# Swaps in a minibinder against a PqqD family protein

Target, a PqqD family protein from Eubacteriales (possibly one domain of it): MKLSPNFLIHVQDDEHLLIPVSDAKFSGVVRGNKTFGAIISCLKDETTEEGIVESLKAQFEGADEEVIKADVAKALSELRKIEAITD

Starting binder, 91 residues: NIKLSFFFVTFVPFEMDEEFLKQEGVKKEAKSTLKALFNAYQDLAKDSNKEASIKADKIKKMLKQWKKQFEKNGIDFSDLLDEDFEYLLEQ

Folding the sequences together gives this model.
Amino acid sequence: MKLSPNFLIHVQDDEHLLIPVSDAKFSGVVRGNKTFGAIISCLKDETTEEGIVESLKAQFEGADEEVIKADVAKALSELRKIEAITD
Amino acid sequence: NIKLSFFFVTFVPFEMDEEFLKQEGVKKEAKSTLKALFNAYQDLAKDSNKEASIKADKIKKMLKQWKKQFEKNGIDFSDLLDEDFEYLLEQ
Repeated sequence: MKLSPNFLIHVQDDEHLLIPVSDAKFSGVVRGNKTFGAIISCLKDETTEEGIVESLKAQFEGADEEVIKADVAKALSELRKIEAITD
Repeated sequence: NIKLSFFFVTFVPFEMDEEFLKQEGVKKEAKSTLKALFNAYQDLAKDSNKEASIKADKIKKMLKQWKKQFEKNGIDFSDLLDEDFEYLLEQ
């Protein structure tokens, strides 16, 4: 899976944005925190849900792995609803 | 050591219906997002790449659409305007 080319990642004042820059069906902007930003950064290249979890574990020392897994699963579910992920 | 106990996202729609506008602080979120879009436009507009130009034009259209939504809903965004932003919106 990877981020759809219809969305642009933009970082502004510690906020991470997904901006629909082509024929995206979602009519708005997605704003997220550092956790969201770390997840979408992993999606710049082909990856897997497990790969994203491992990357977040490496970036956020002391984080509970089960919390990371839940956050990643929720983030991917929301991104698929707006067609921001391609397989 | 940052805990990842909270995944946090906000969906800021281009058409602001009553359901969106009822939420606490969404006008402030929308204004911040408008400024961020303008900054993204400026970054893309500096690039002579054709793909960057296409993306910049898309963001310009979104900025103009959102300006109309702010005006329709009485959201004051004059504090976000500088000379370059006003020029863009008037094109």

The site spanned the target's strands, nearby loops and a helical face bearing F36, D71 and A75. The binder's first strand paired with the backbone of target V29, R31 and N33, while its second and third helices lay against target H10, L17, I19 and V21.

All structures were modelled, and every verdict on binding came from a computed assessment of the interface, not a measurement. Residues are the binder's unless marked as the target's.

## Step 1: F7Y, L37N, A40H

With F7Y, L37N and A40H, predicted binding was far weaker. F7 had rested on the target's helices, L37 on target I19 and V29, and A40 on target H10. The variant had no reliable pose, so its contacts could not explain the loss.

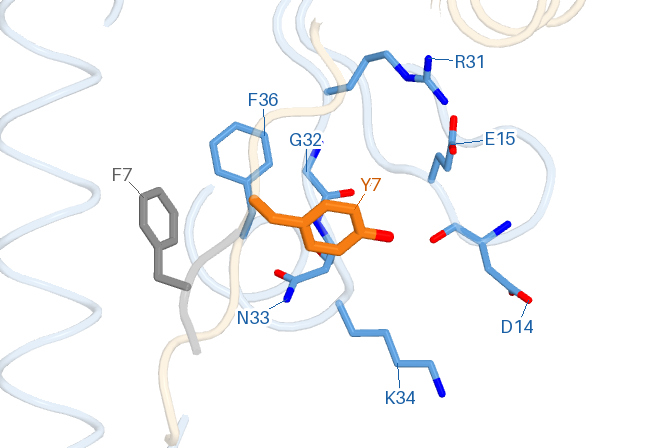
F7Y overlaid on the earlier pose near target N33 and F36, with the old side chain gray, the new one orange and target residues blue. Each close-up shows one of several predicted models, with close polar atoms joined by dashes; a bond that most other predictions lack is treated as absent in the text.

## Step 2: S5A, V12R

S5A and V12R left predicted binding about level, and neither was kept. A5, in the opening loop, gained a backbone hydrogen bond to target N33 as F6 lost one. R12 traded valine's strand pairing with target V29 for packing on target F26. Gains and losses may have cancelled.

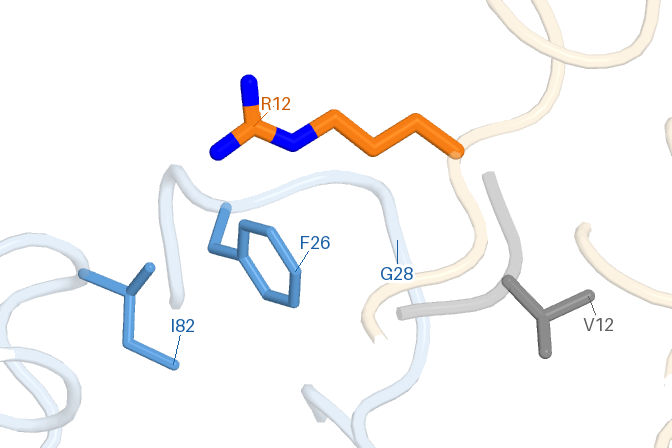
V12R near target F26, G28 and I82, with the old binder overlaid on the new pose.

## Step 3: A40E, K58G

After A40E and K58G, the modelled interface deteriorated sharply. E40 hydrogen-bonded to target H10 but also pressed on target L8 and I19, greasy neighbours for a carboxylate. G58 lost lysine's contact with target V21, and the pose moved. Either swap could have been responsible.

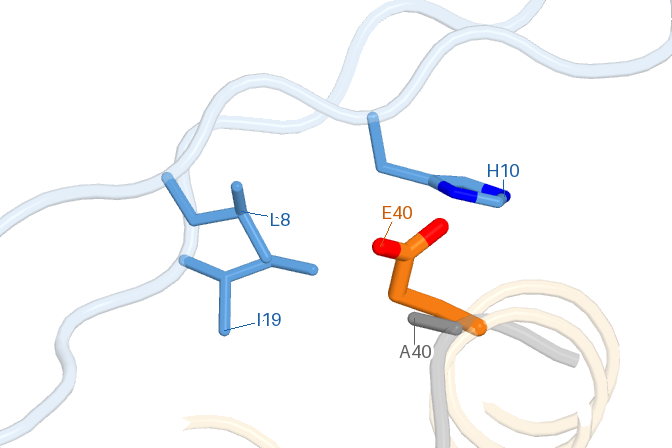
A40E beside target L8, H10 and I19.

## Step 4: F7Y, L37A

F7Y with L37A made the design much less likely to bind, by the model. The pose shifted, and Y7 left the target's helices for target G32 and N33. A37 only grazed target I19, suggesting that leucine's bulk had helped seat the second helix.

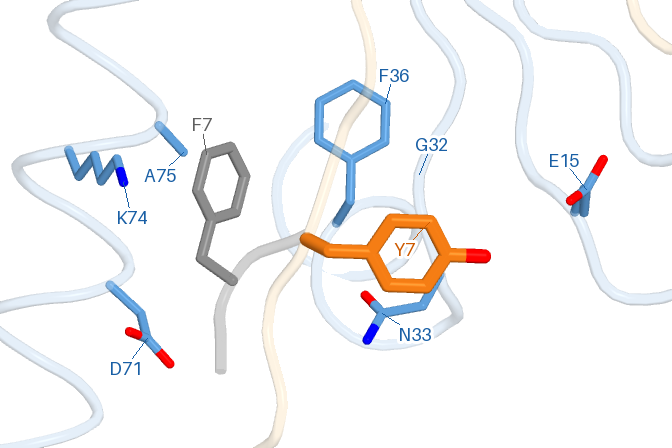
F7Y with target G32, N33, F36 and D71.

## Step 5: L4Q, T10N, A40G

Predicted binding was weaker with L4Q, T10N and A40G. Position 4 stayed peripheral, and N10 preserved the backbone bond to target R31. G40 gave up most of alanine's contact with target H10 and, as glycine often does, may have loosened its helix.

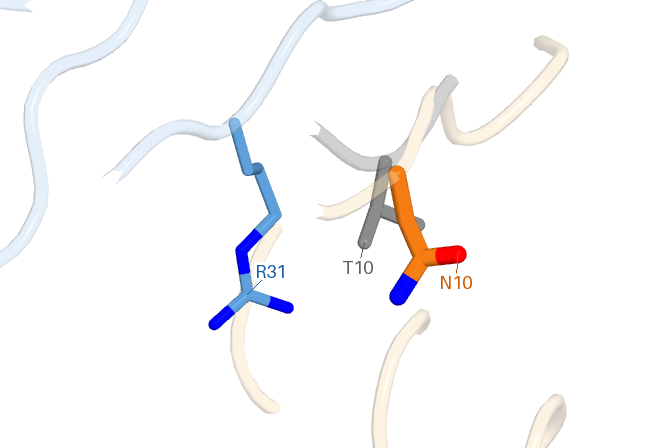
T10N beside target R31.

## Step 6: I2V, E29R, I59Q

The swaps I2V, E29R and I59Q worsened the modelled interface. Position 2 hardly met the target. R29 replaced a salt bridge to target R31 with a like charge, and polar Q59 only brushed target I19 and V21, where isoleucine had packed. Both changes plausibly contributed.

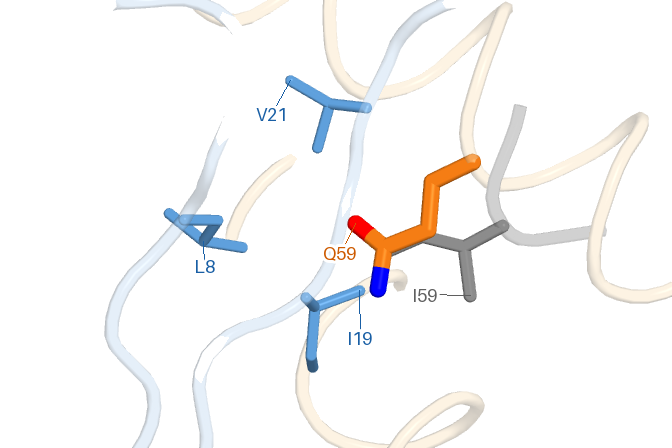
I59Q near target L8, I19 and V21.

## Step 7: V9E, V12W, K55V

With V9E, V12W and K55V, the model predicted far weaker binding. The pose changed: E9 lost valine's hydrophobic contacts with target V30 and F36, and W12 no longer paired with target V29. V55 still reached target V21, so the disrupted strand was the likelier cause.

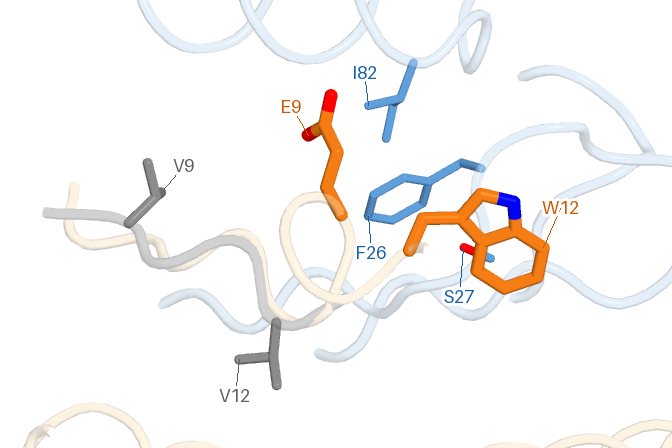
V9E and V12W near target F26, S27 and I82, with the old binder overlaid on the new pose.

## Step 8: F8N, V9G, I59V

The modelled interface deteriorated with F8N, V9G and I59V. N8 lost the backbone pairing with target N33, G9 had no side chain for target V30 and F36, and the shorter V59 scarcely reached target I19 and V21. Lost packing and a floppier strand may both have mattered.

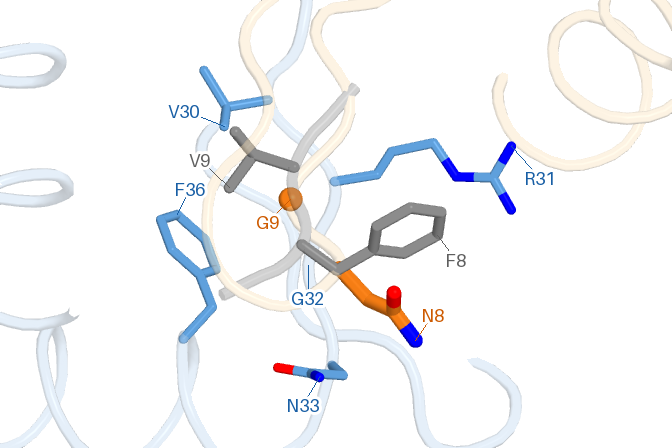
F8N and V9G near target V30, N33 and F36.

## Step 9: V12I, N39S

V12I and N39S strengthened predicted binding, giving a new best design so far. I12, β-branched like valine and well suited to a strand, retained its contacts with target V29 and R31. S39 hydrogen-bonded to target H10 as well as Q12, and K35 gained a salt bridge to target D13. These gains apparently outweighed several lost contacts with target R31.

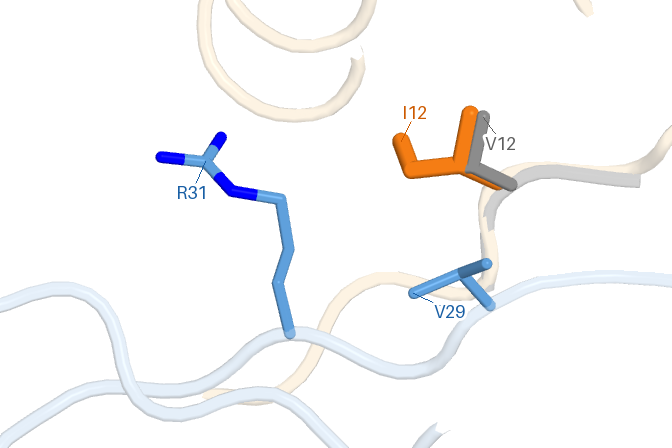
V12I beside target V29 and R31.

## Step 10: A36H, K55A

A36H and K55A made binding less likely, by the model. H36 added hydrogen bonds to target H10, Q12 and E15, and A55 still met target V21. However, the K35 salt bridge and the bond from S39 to target H10 disappeared, so histidine may have crowded a spot that suited alanine.

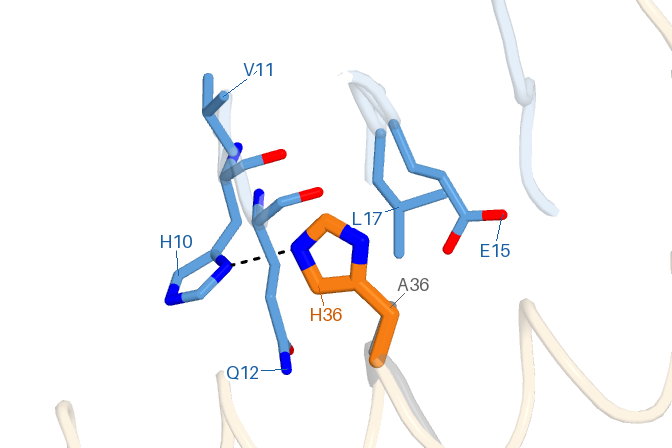
A36H among target H10, V11, Q12, E15 and L17.

## Step 11: L4H, T33K

Predicted binding fell steeply with L4H and T33K. Position 4 remained marginal. T33 had packed on target V29 and hydrogen-bonded to target R31. K33 formed a salt bridge with target E15 but brought positive charge close to that arginine, probably at a greater cost.

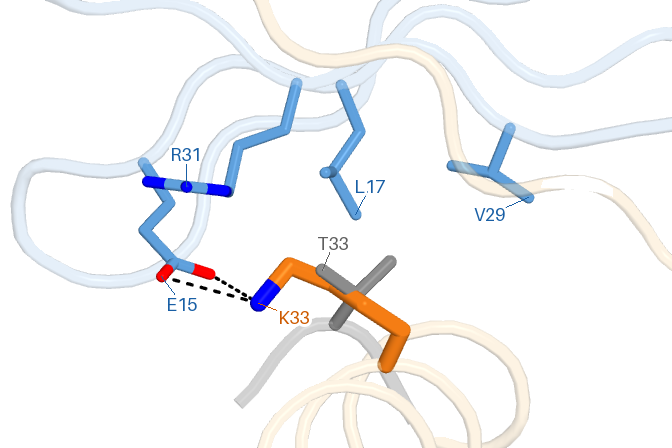
T33K among target E15, L17, V29 and R31.

## Step 12: F7M, F14S, E29D

The modelled interface improved with F7M, F14S and E29D, and all three were carried forward. Flexible M7 packed on target T35, D71 and A75 and took over the pairing with target N33, while F8 moved onto target V30, F36 and E78. D29 preserved the salt bridge to target R31. S14 lost phenylalanine's contacts around target S27, so the gain may have come from the rearranged strand.

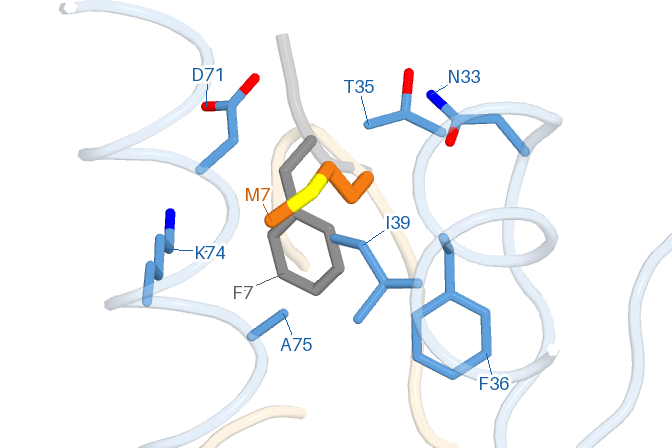
F7M near target N33, T35, D71 and A75.

## Step 13: N1Y, D43T

N1Y and D43T gave weaker predicted binding than the best design so far. Position 1 made no lasting contact before or after, and position 43 only skimmed target H10. The contacts offered no explanation.

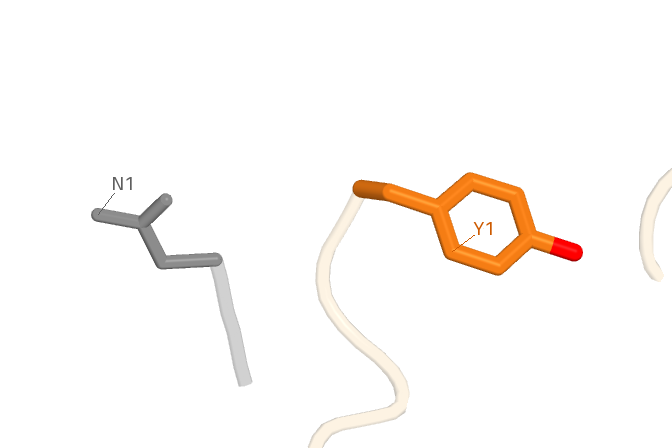
N1Y, with the old binder overlaid on the new pose and no target residue near enough to draw.

## Step 14: D29E, L37S, K55T

With D29E, L37S and K55T, the design was far less likely to bind, by the model. E29 still formed the salt bridge, and T55 still met target V21. Small, polar S37 lost leucine's packing on target L17, I19 and V29, making it the main suspect, in line with the other swaps there.

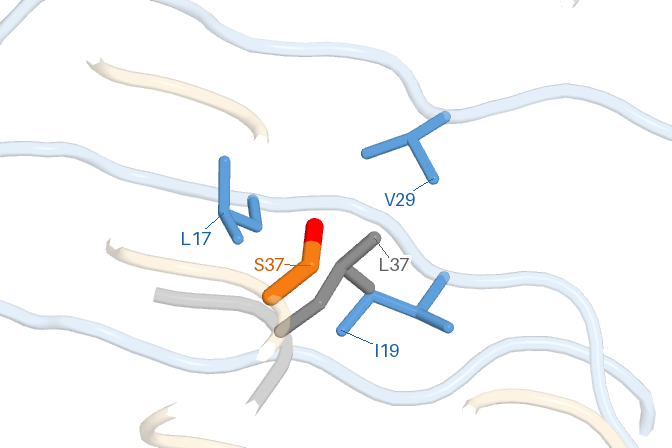
L37S near target L17, I19 and V29.

## Step 15: S32R, M62F

S32R and M62F weakened predicted binding. R32 lost serine's hydrogen bond to target E15 and sat near the like-charged target R31. The rigid ring of F62 lay on target G28 and V29, whereas methionine had covered target I19 and P20. Repulsion or poorer fit could have been the cause.

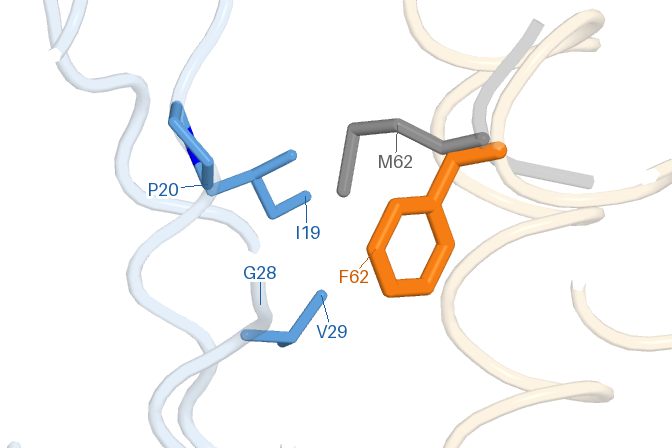
M62F near target I19, P20, G28 and V29.

## Step 16: V9M, T10Q

With V9M and T10Q, the modelled interface improved, and both were kept. M9 reached target F36, A75, E78 and L79, a largely hydrophobic patch suited to its long side chain. Q10 left threonine's contact with target F26, took over V9's backbone pairing with target R31 and made another hydrogen bond to it. The two contributions could not be separated.

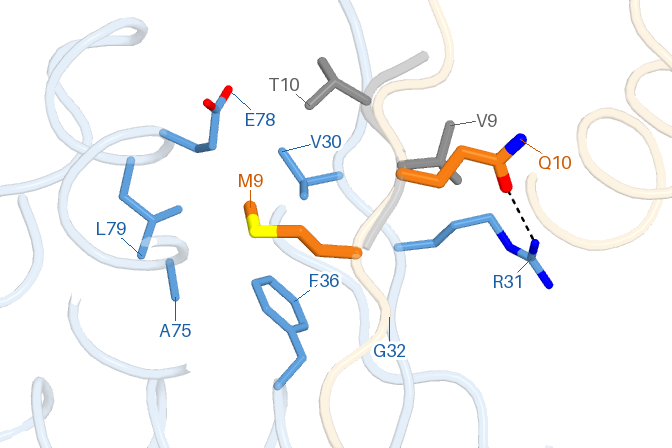
V9M and T10Q near target R31, F36, A75 and L79, with the old binder overlaid on the new pose.

## The resulting design

The best design overall came from step 16 and carried F7M, V9M, T10Q, V12I, F14S, E29D and N39S. Its modelled interface was confident, and its predicted binding was far stronger than at the start.

Final sequence: NIKLSFMFMQFIPSEMDEEFLKQEGVKKDAKSTLKALFSAYQDLAKDSNKEASIKADKIKKMLKQWKKQFEKNGIDFSDLLDEDFEYLLEQ

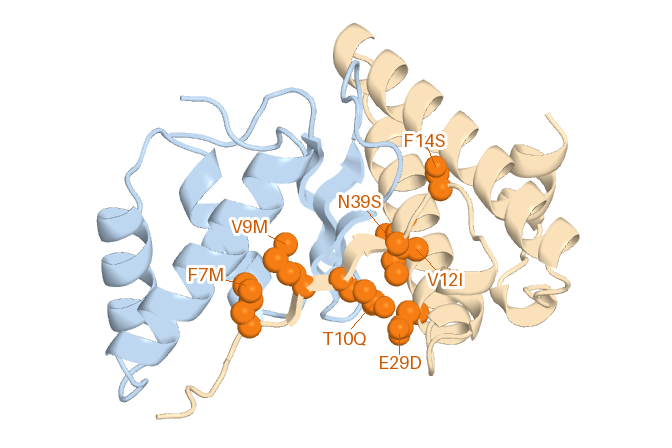
The final complex, with the target pale blue, the binder pale orange and side chains that differ from the start as orange spheres.

## What this target wants from a binder

Because swaps came in groups, preferences at single positions remained inferences. The predictions favored a strand paired through positions 8, 10 and 12 with target N33, R31 and V29, with glutamine at 10 and isoleucine at 12. Hydrophobic F6, M7, M9 and F11 covered the target's helical face.

On the binder's helices, the predictions favored L37, I59 and M62 over the nonpolar patch around target I19. Small residues suited the region near target H10 and Q12: alanine at 36 and 40, and hydrogen-bonding serine at 39. An acidic side chain at 29 complemented target R31.

The predictions argued against positive charge at 29, 32 or 33, smaller or polar replacements at 37 and 59, glycine or glutamate at 9, and larger side chains at 36 and 40. Extra hydrogen bonds or salt bridges did not by themselves bring stronger predicted binding.